User: The target is amidophosphoribosyltransferase from Eubacteriales. What site does this 89-residue minibinder face?

Target: MTFLTDMIFPPRCALCDKVIISSEEHICDECRKMLVYIKQPTCFKCGKEIDSSDDEYCYDCSRHQRSYVRGYPVFNYVPPISESLQMFKYSDRQEYAAFFGSEIVKRYGDTFRRIGVDVIIPVPVHKKKYLKRGYNQAGLIASDIGRRLGIMVVDDLLVRSEDTRPQKELNPDEREQNLLNAFSLNGRCAELGSLIGNNENMRTRGRLTLLLVDDIYTTGATVEGCTRALKNMVKTVDKISEKTIVDVYYTSVAIGKV

Starting binder: MTEDQIEEALSTVHKGIRALKAITIAMLDEDPDNINNPIYQRLLALHFELKPLRLELLDAHDELQAGNFDDERDELDQAWRARRRAARQ

This is the structural model for those sequences.
């Protein structure tokens, strides 16, 4: 497996992309020492760092009512994290997902257990981006988190609607509305109804708790669009009672200013 | 090439790169002496030949997509790839 494979396909640091000695370490020691996590105080909604503990919400969250419960980002979208996420997208570094997933679980795994997350849902990638990149970044991260926490991942429930108009032609308000409406449920996802019907939390609590996963949060529009689509499950999935409360939480590797 | 042709080619090349890597690893896991197998060697060579082709296709796709954004993250992505492309030249 092992020595020959590592000579041909050497493991790489997920932050600096240098070859590392052990594939079981996701990043080199230098990058581990330089890793900077999001610090308090943070926005009670999206989890972004804020300047004053007197404020409960960042500027963006104070201007938009978002229906997801809370966001759990790990890092700010700055180097080396921003470069790593770009390598993950466009330089065929799928193995970086293990680093990102491990960091989310280390920081928020206990929180997700306490919340009682039932299902992990990756944010879908646009069809053209999937063709260009070859995979869904959020899907790889979600799969890694699900494996570590023993939580089911449903990667085909949420779909990105086709969008024929470039955002360059849209003003900021039009871009917001376009993203809010860009997501829907896959009508063929019968497996979720069966899994929910067998879920003990669902039977005893009348509540379905979802964890939405993405690589980066920039504005809340994408997450809100996904959340609205997911909350409509009570109207479209036969085995879910209309009285069921659907809570959507969000996690990401990074969060940016935009 | 048309945008649709480039996108289809990218999808095919991505699948090829991953499939060739996966099968070459599986062959060594089955029998390390497969490193001397001529078929193994050809599969591995194809894997490494497809990588620069992927970069050419990405560059061609970026030329067609210049200034064309699907969401707020595309601007960051296009800027990053432009810097990488310039660094290669």
């Amino acid at each position: 497996m092992t020595f020959l494979t590592d000579m041909i396909f050497p493991p790489r640091c997920a932050l600096c992309d240098k070859v590392i000695i052990s594939s079981e370490e996701h990043i080199c020691d230098e990058c581990r020492k330089m890793l900077v996590y999001i610090k308090q105080p943070t926005c009670f909604k999206c989890g972004k760092e804020i300047d004053s503990s007197d404020d409960e919400y960042c500027y963006d969250c104070s201007r938009h009512q978002r229906s997801y419960v809370r966001g759990y980002p790990v890092f700010n979208y700055v180097p080396p994290i921003s470069e790593s996420l770009q390598m993950f997208k466009y330089s065929d570094r799928q193995e970086y997902a293990a680093f990102f997933g491990s960091e989310i679980v280390k920081r928020y795994g206990d929180t997700f257990r306490r919340i009682g997350v039932d299902v992990i849902i990756p944010v879908p990638v646009h069809k053209k981006k999937y063709l260009k990149r070859g995979y869904n970044q959020a899907g790889l991260i979600a799969s890694d988190i699900g494996r570590r926490l023993g939580i089911m991942v449903v990667d085909d429930l949420l779909v990105r609607s086709e969008d024929t108009r470039p955002q360059k032609e849209l003003n900021p308000d039009e871009r917001e509305q376009n993203l809010l409406n860009a997501f829907s449920l896959n009508g063929r996802c019968a497996e979720l109804g069966s899994l929910i019907g067998n879920n003990e939390n669902m039977r005893t609590r009348g509540r379905l708790t979802l964890l939405l996963v993405d690589d980066i949060y920039t504005t809340g529009a994408t997450v809100e669009g996904c959340t609205r689509a997911l909350k409509n499950m009570v109207k479209t999935v036969d085995k879910i009672s209309e009285k069921t409360i659907v809570d959507v939480y969000y996690t990401s590797v990074a969060i940016g200013k935009v | 090439m048309t945008e649709d042709q480039i996108e289809e080619a990218l999808s095919t090349v991505h699948k090829g790169i991953r499939a060739l890597k996966a099968i070459t690893i599986a062959m060594l896991d089955e029998d390390p002496d497969n490193i001397n197998n001529p078929i193994y060697q050809r599969l591995l060579a194809l894997h490494f030949e497809l990588k620069p082709l992927r970069l050419e296709l990405l560059d061609a796709h970026d030329e067609l997509q210049a200034g064309n954004f699907d969401d707020e993250r595309d601007e960051l992505d296009q800027a990053w790839r432009a810097r990488r492309r310039a660094a290669r030249q």

Expert: The site spans a hydrophobic N-terminal stretch, a helix carrying Y90, a basic patch from K128 to R133, and a loop around T218. All structures and binding effects here are computational predictions, not measurements.

User: Is the binder worse after L58→D than at the start?

Expert: Yes, it is predicted to bind worse. Binder L58, in helix 3, rests against target K132. The aspartate variant cannot be placed reliably, so its contacts offer no explanation, though losing the leucine's packing may matter. The start remains the working design.

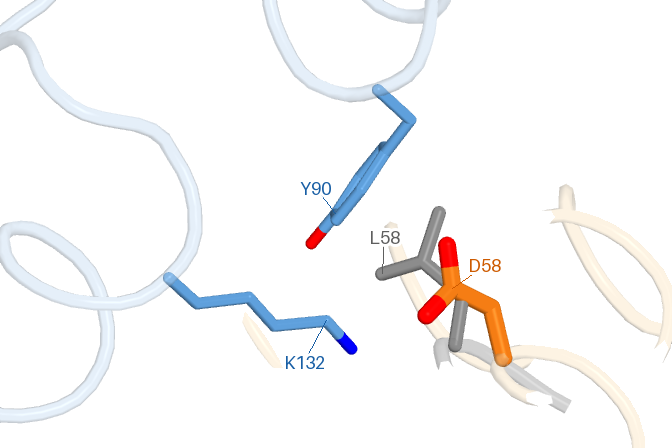
Binder L58→D with target Y90 and K132, showing the old side chain in gray, the new one in orange and target residues in blue. Each close-up shows one of several predicted models, with close polar atoms joined by dashes; the discussion ignores those that don't recur across predictions.

User: Any binding penalty from F69→Y?

Expert: None is predicted, and no bonus either. Either ring at this loop position only grazes target Q167, so the added hydroxyl seems to have little to do. F69 stays.

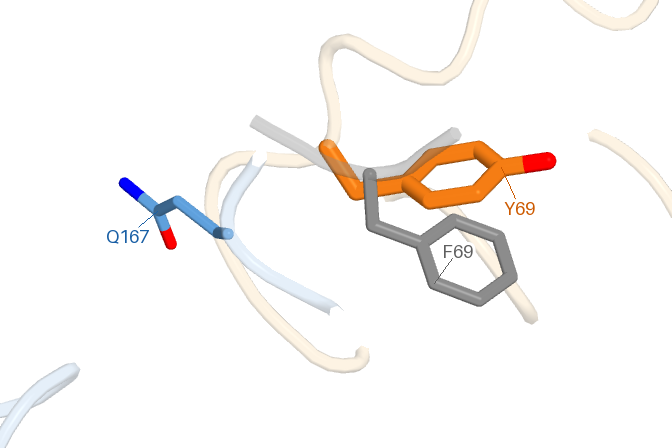
Binder F69→Y with target Q167.

User: Is binding preserved in the E7→L variant?

Expert: Preserved and greatly improved, by prediction. In helix 1, glutamate lies against target K128 and L131; leucine keeps both and reaches K132. Binder E3 and S11 gain packing against target K128 and L131, respectively, while binder H14 trades some contacts for a hydrogen bond to target D92. Despite its positive charge, this patch probably offers position 7 a greasy surface of leucine and lysine stems. L7 enters the working design.

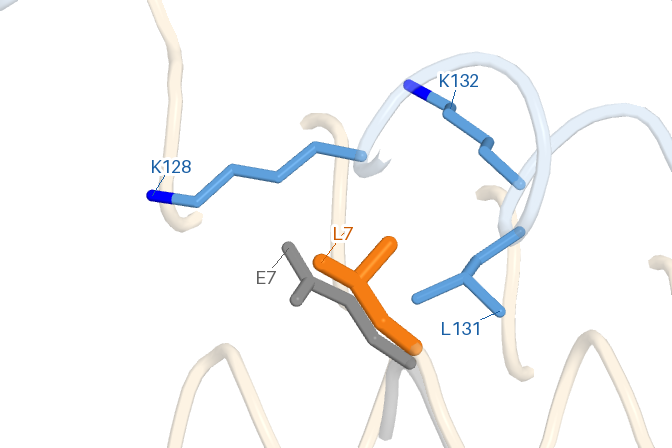
Binder E7→L with target K128, L131 and K132.

User: Does D62→E make a worse binder than the working design?

Expert: Yes, computed binding is worse. D62, in helix 3, forms a salt bridge with target K132, which glutamate hardly contacts. The charge is unchanged, so the extra carbon probably misplaces the carboxylate. New packing between binder R84 and target M87 does not compensate, and D62 stays.

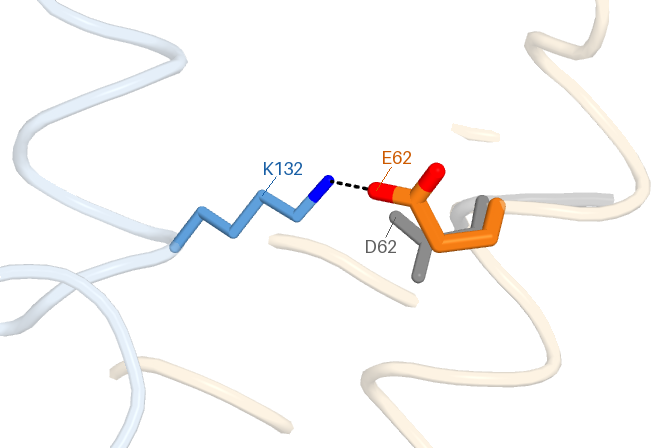
Binder D62→E with target K132.

User: Does E75→D carry a binding penalty?

Expert: Neither a penalty nor a bonus is expected. E75, in helix 4, has no lasting target contact, whereas aspartate forms a salt bridge with target R175. Binder E72 also gains contacts with target L179 and T219. These additions bring no evident benefit, and the working design keeps E75.

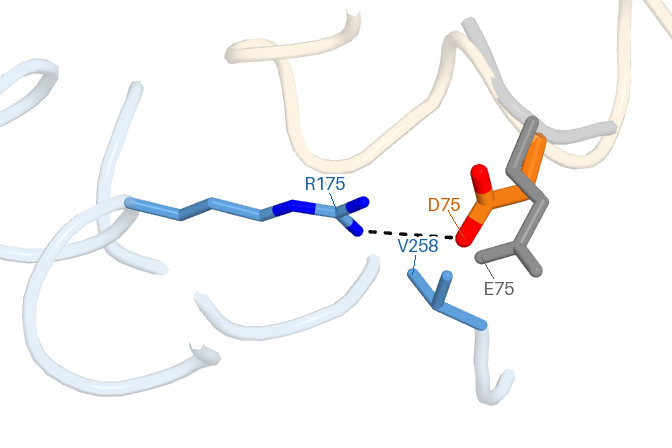
Binder E75→D with target R175 and V258.

User: Does binding hold up with R18→Y?

Expert: Yes, modelled binding is essentially preserved. R18, in helix 1, hydrogen-bonds to the backbone of target G134, while tyrosine just brushes target Q94. Binder H14 also loses its bond to target D92. Both bonds appear dispensable here, but with nothing gained, R18 stays.

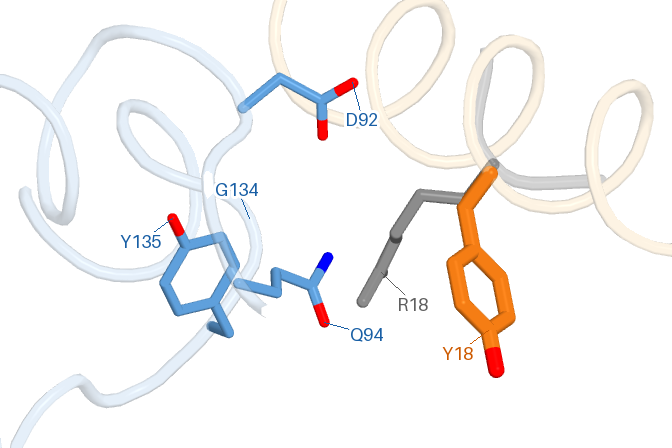
Binder R18→Y with target D92, Q94, G134 and Y135.

User: Is the binder worse after L58→M + D71→E?

Expert: Yes, it is predicted to bind far worse. Methionine in helix 3 keeps leucine's contact with target K132 and adds Y90. In the binder's loop, position 71 swaps packing against target L179 for a salt bridge to R160. Binder S11 loses target L131, and binder H14 changes partners. The contacts do not clearly explain so large a drop, and neither mutation can be blamed alone. Neither is kept.

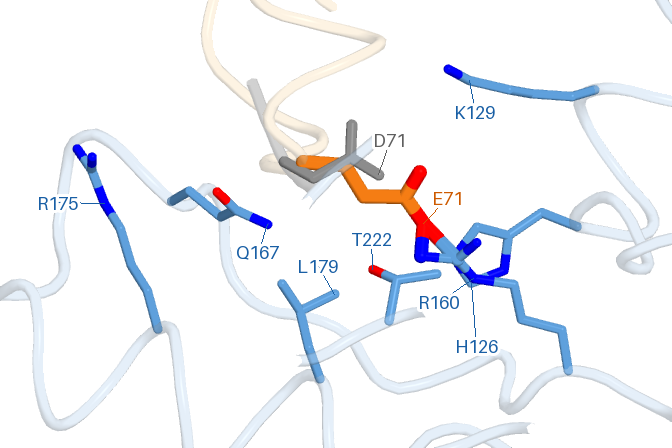
Binder D71→E with nearby target residues, including K129, R160 and L179.

User: Any penalty from P32→E + H61→D?

Expert: None in the prediction, nor any bonus. In helix 2, glutamate packs against target L4, which proline only skims. In helix 3, aspartate replaces histidine's hydrogen bond to target K132 with a salt bridge and retains the packing. The mutations may each be neutral or may cancel out; the working design is unchanged.

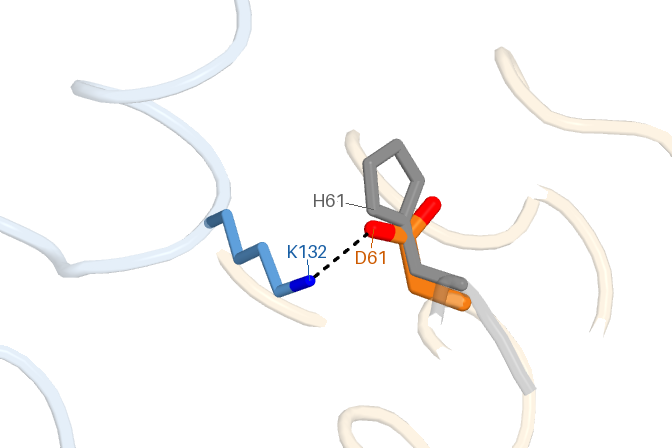
Binder H61→D with target K132.

User: Is binding preserved with E3→F?

Expert: No, predicted binding is sharply reduced. E3, in helix 1, lies along target K128 and forms a salt bridge with it, while phenylalanine finds no stable partner. This position appears to depend on charge pairing, which a nonpolar ring cannot supply. E3 stays.

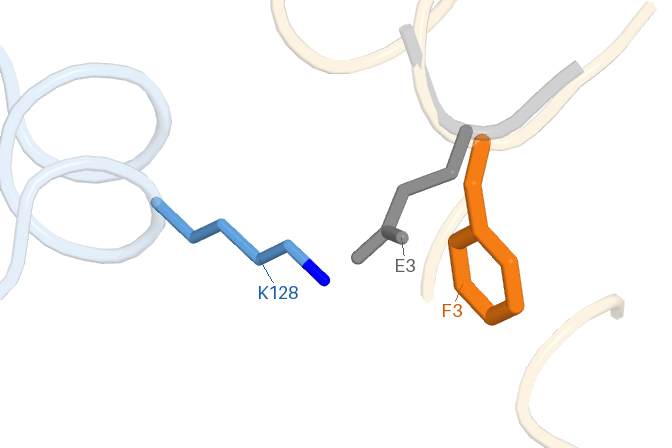
Binder E3→F with target K128.

User: Is D29→E + K51→Q worse than the working design?

Expert: No, it is expected to bind better. In helix 1, D29 scarcely reaches target T2 and T5, whereas the longer glutamate rests on M1. In helix 3, K51 sits near the likewise positive target R93; neutral glutamine instead hydrogen-bonds to target D92. Binder H14 shifts from target D92 and Y135 toward K132 and R133. Relieved repulsion and added packing could both help, but their shares cannot be separated. Both mutations join the working design.

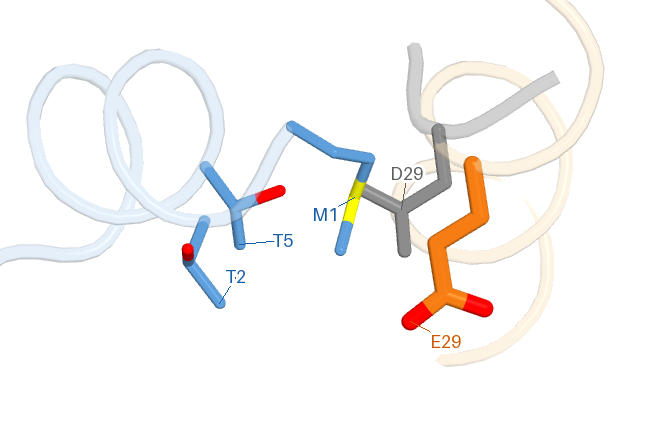
Binder D29→E with target M1, T2 and T5.

User: Is there a binding cost to D71→E + R81→A?

Expert: Yes, a large predicted penalty. Loop residue 71 goes from a faint touch on target K129 to salt bridges with K129 and R160. In helix 4, however, alanine loses arginine's packing against target Y90, and binder W80 loses its hydrogen bond to target E83. Those losses may matter, but D71→E appears in both this and an earlier poorly faring pair, so either mutation could be responsible. Both are dropped.

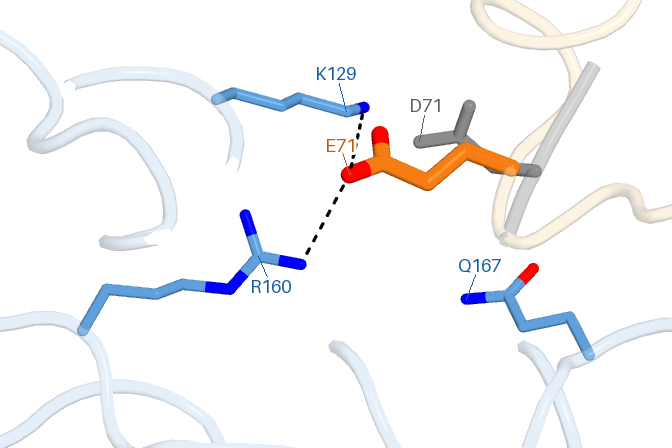
Binder D71→E with target K129, R160 and Q167.

User: Does the L7→F variant preserve binding?

Expert: No, computed binding is reduced. The ring in helix 1 still meets target K128 and L131 but misses K132. Binder S11, I35 and D74 also lose their respective contacts with target L131, L4 and K129. Since leucine outperforms both glutamate and phenylalanine, shape probably matters alongside hydrophobicity. L7 stays.

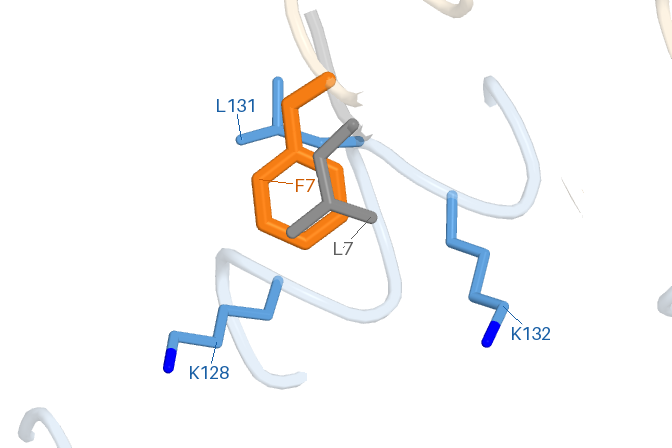
Binder L7→F with target K128, L131 and K132.

User: Is the binder worse after R81→E?

Expert: Yes, far worse in the prediction. Binder R81 lies near the positive target K132, but glutamate makes no persistent contact with it or any other target residue. Packing against target Y90 disappears, binder W80 loses its bond to target E83 and its packing with M87, and binder I35 loses target L4. Arginine's long side chain may help seat helix 4, which would also fit the alanine-containing variant. R81 stays.

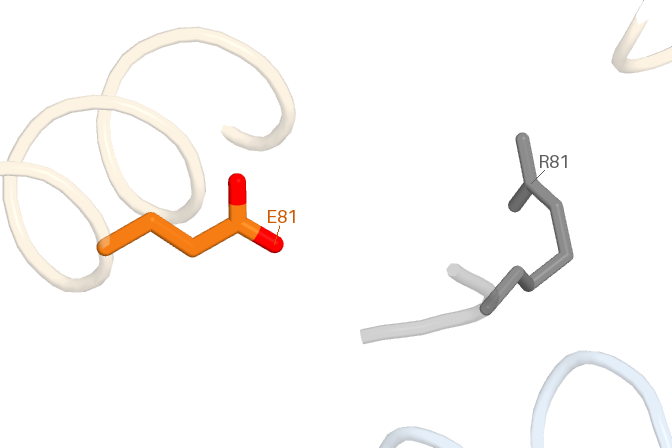
Binder R81→E, with the old binder laid onto the new pose.

User: Any binding penalty from R73→T?

Expert: None; the prediction is a bonus. Loop residue R73 forms salt bridges with target D214 and D215, bonds to the backbone of I216 and leans on T218, but sits near the positive target K89. Threonine hydrogen-bonds to that lysine and nestles against I216. Binder P32, F69 and D71 gain contacts with target M1, R175 and R160, respectively, and binder R81 is no longer close to target K132. Less repulsion and a better-settled loop plausibly outweigh the lost salt bridges. T73 is carried forward.

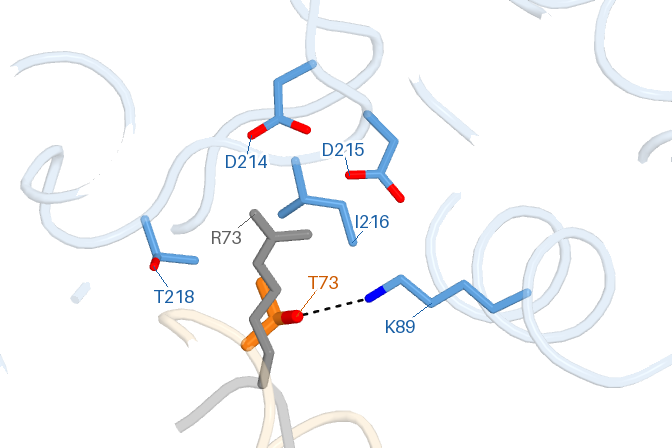
Binder R73→T with target K89, D214, D215, I216 and T218.

User: Which design comes out best overall?

Expert: The one with E7→L + D29→E + K51→Q + R73→T. It is predicted to bind far better than the start, with a confidently modelled interface.

Final binder: MTEDQILEALSTVHKGIRALKAITIAMLEEDPDNINNPIYQRLLALHFELQPLRLELLDAHDELQAGNFDDETDELDQAWRARRRAARQ

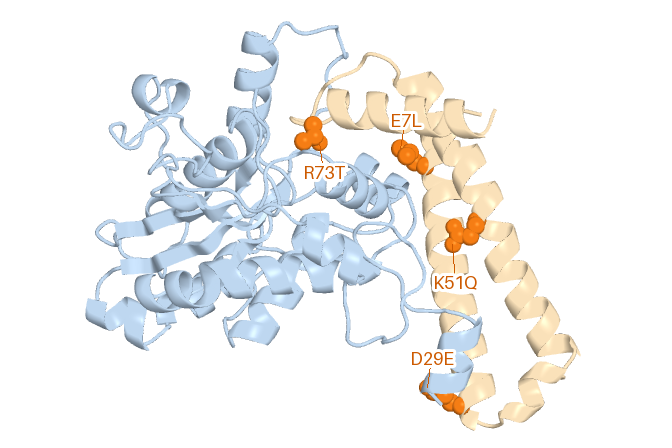
The final complex, with the target pale blue, the binder pale orange and side chains that differ from the start as orange spheres.

User: What does this target want from a binder?

Expert: At the target's basic patch, the predictions favor well-placed acids beside aliphatic packing: binder E3 paired with target K128, the short binder D62 with target K132, and leucines at binder positions 7 and 58. Around target Y90, they favor keeping binder R81, alongside the packing of binder W80 and the polar bonds of binder D77. Near target K89, small, neutral threonine is preferred to arginine at binder position 73.

Binder E29 and Q51 are favored as a pair. In the final model, binder I25, L44 and F48 cover target F9, and binder E72 hydrogen-bonds into the target's T218 loop, though no variant tests those positions.

The predictions argue against phenylalanine at binder positions 3 or 7, aspartate at 58, and glutamate at 62 or 81, and against D71→E combined with either L58→M or R81→A. An added salt bridge is no guarantee of better predicted binding; side-chain length, shape and neighboring charges all appear to count.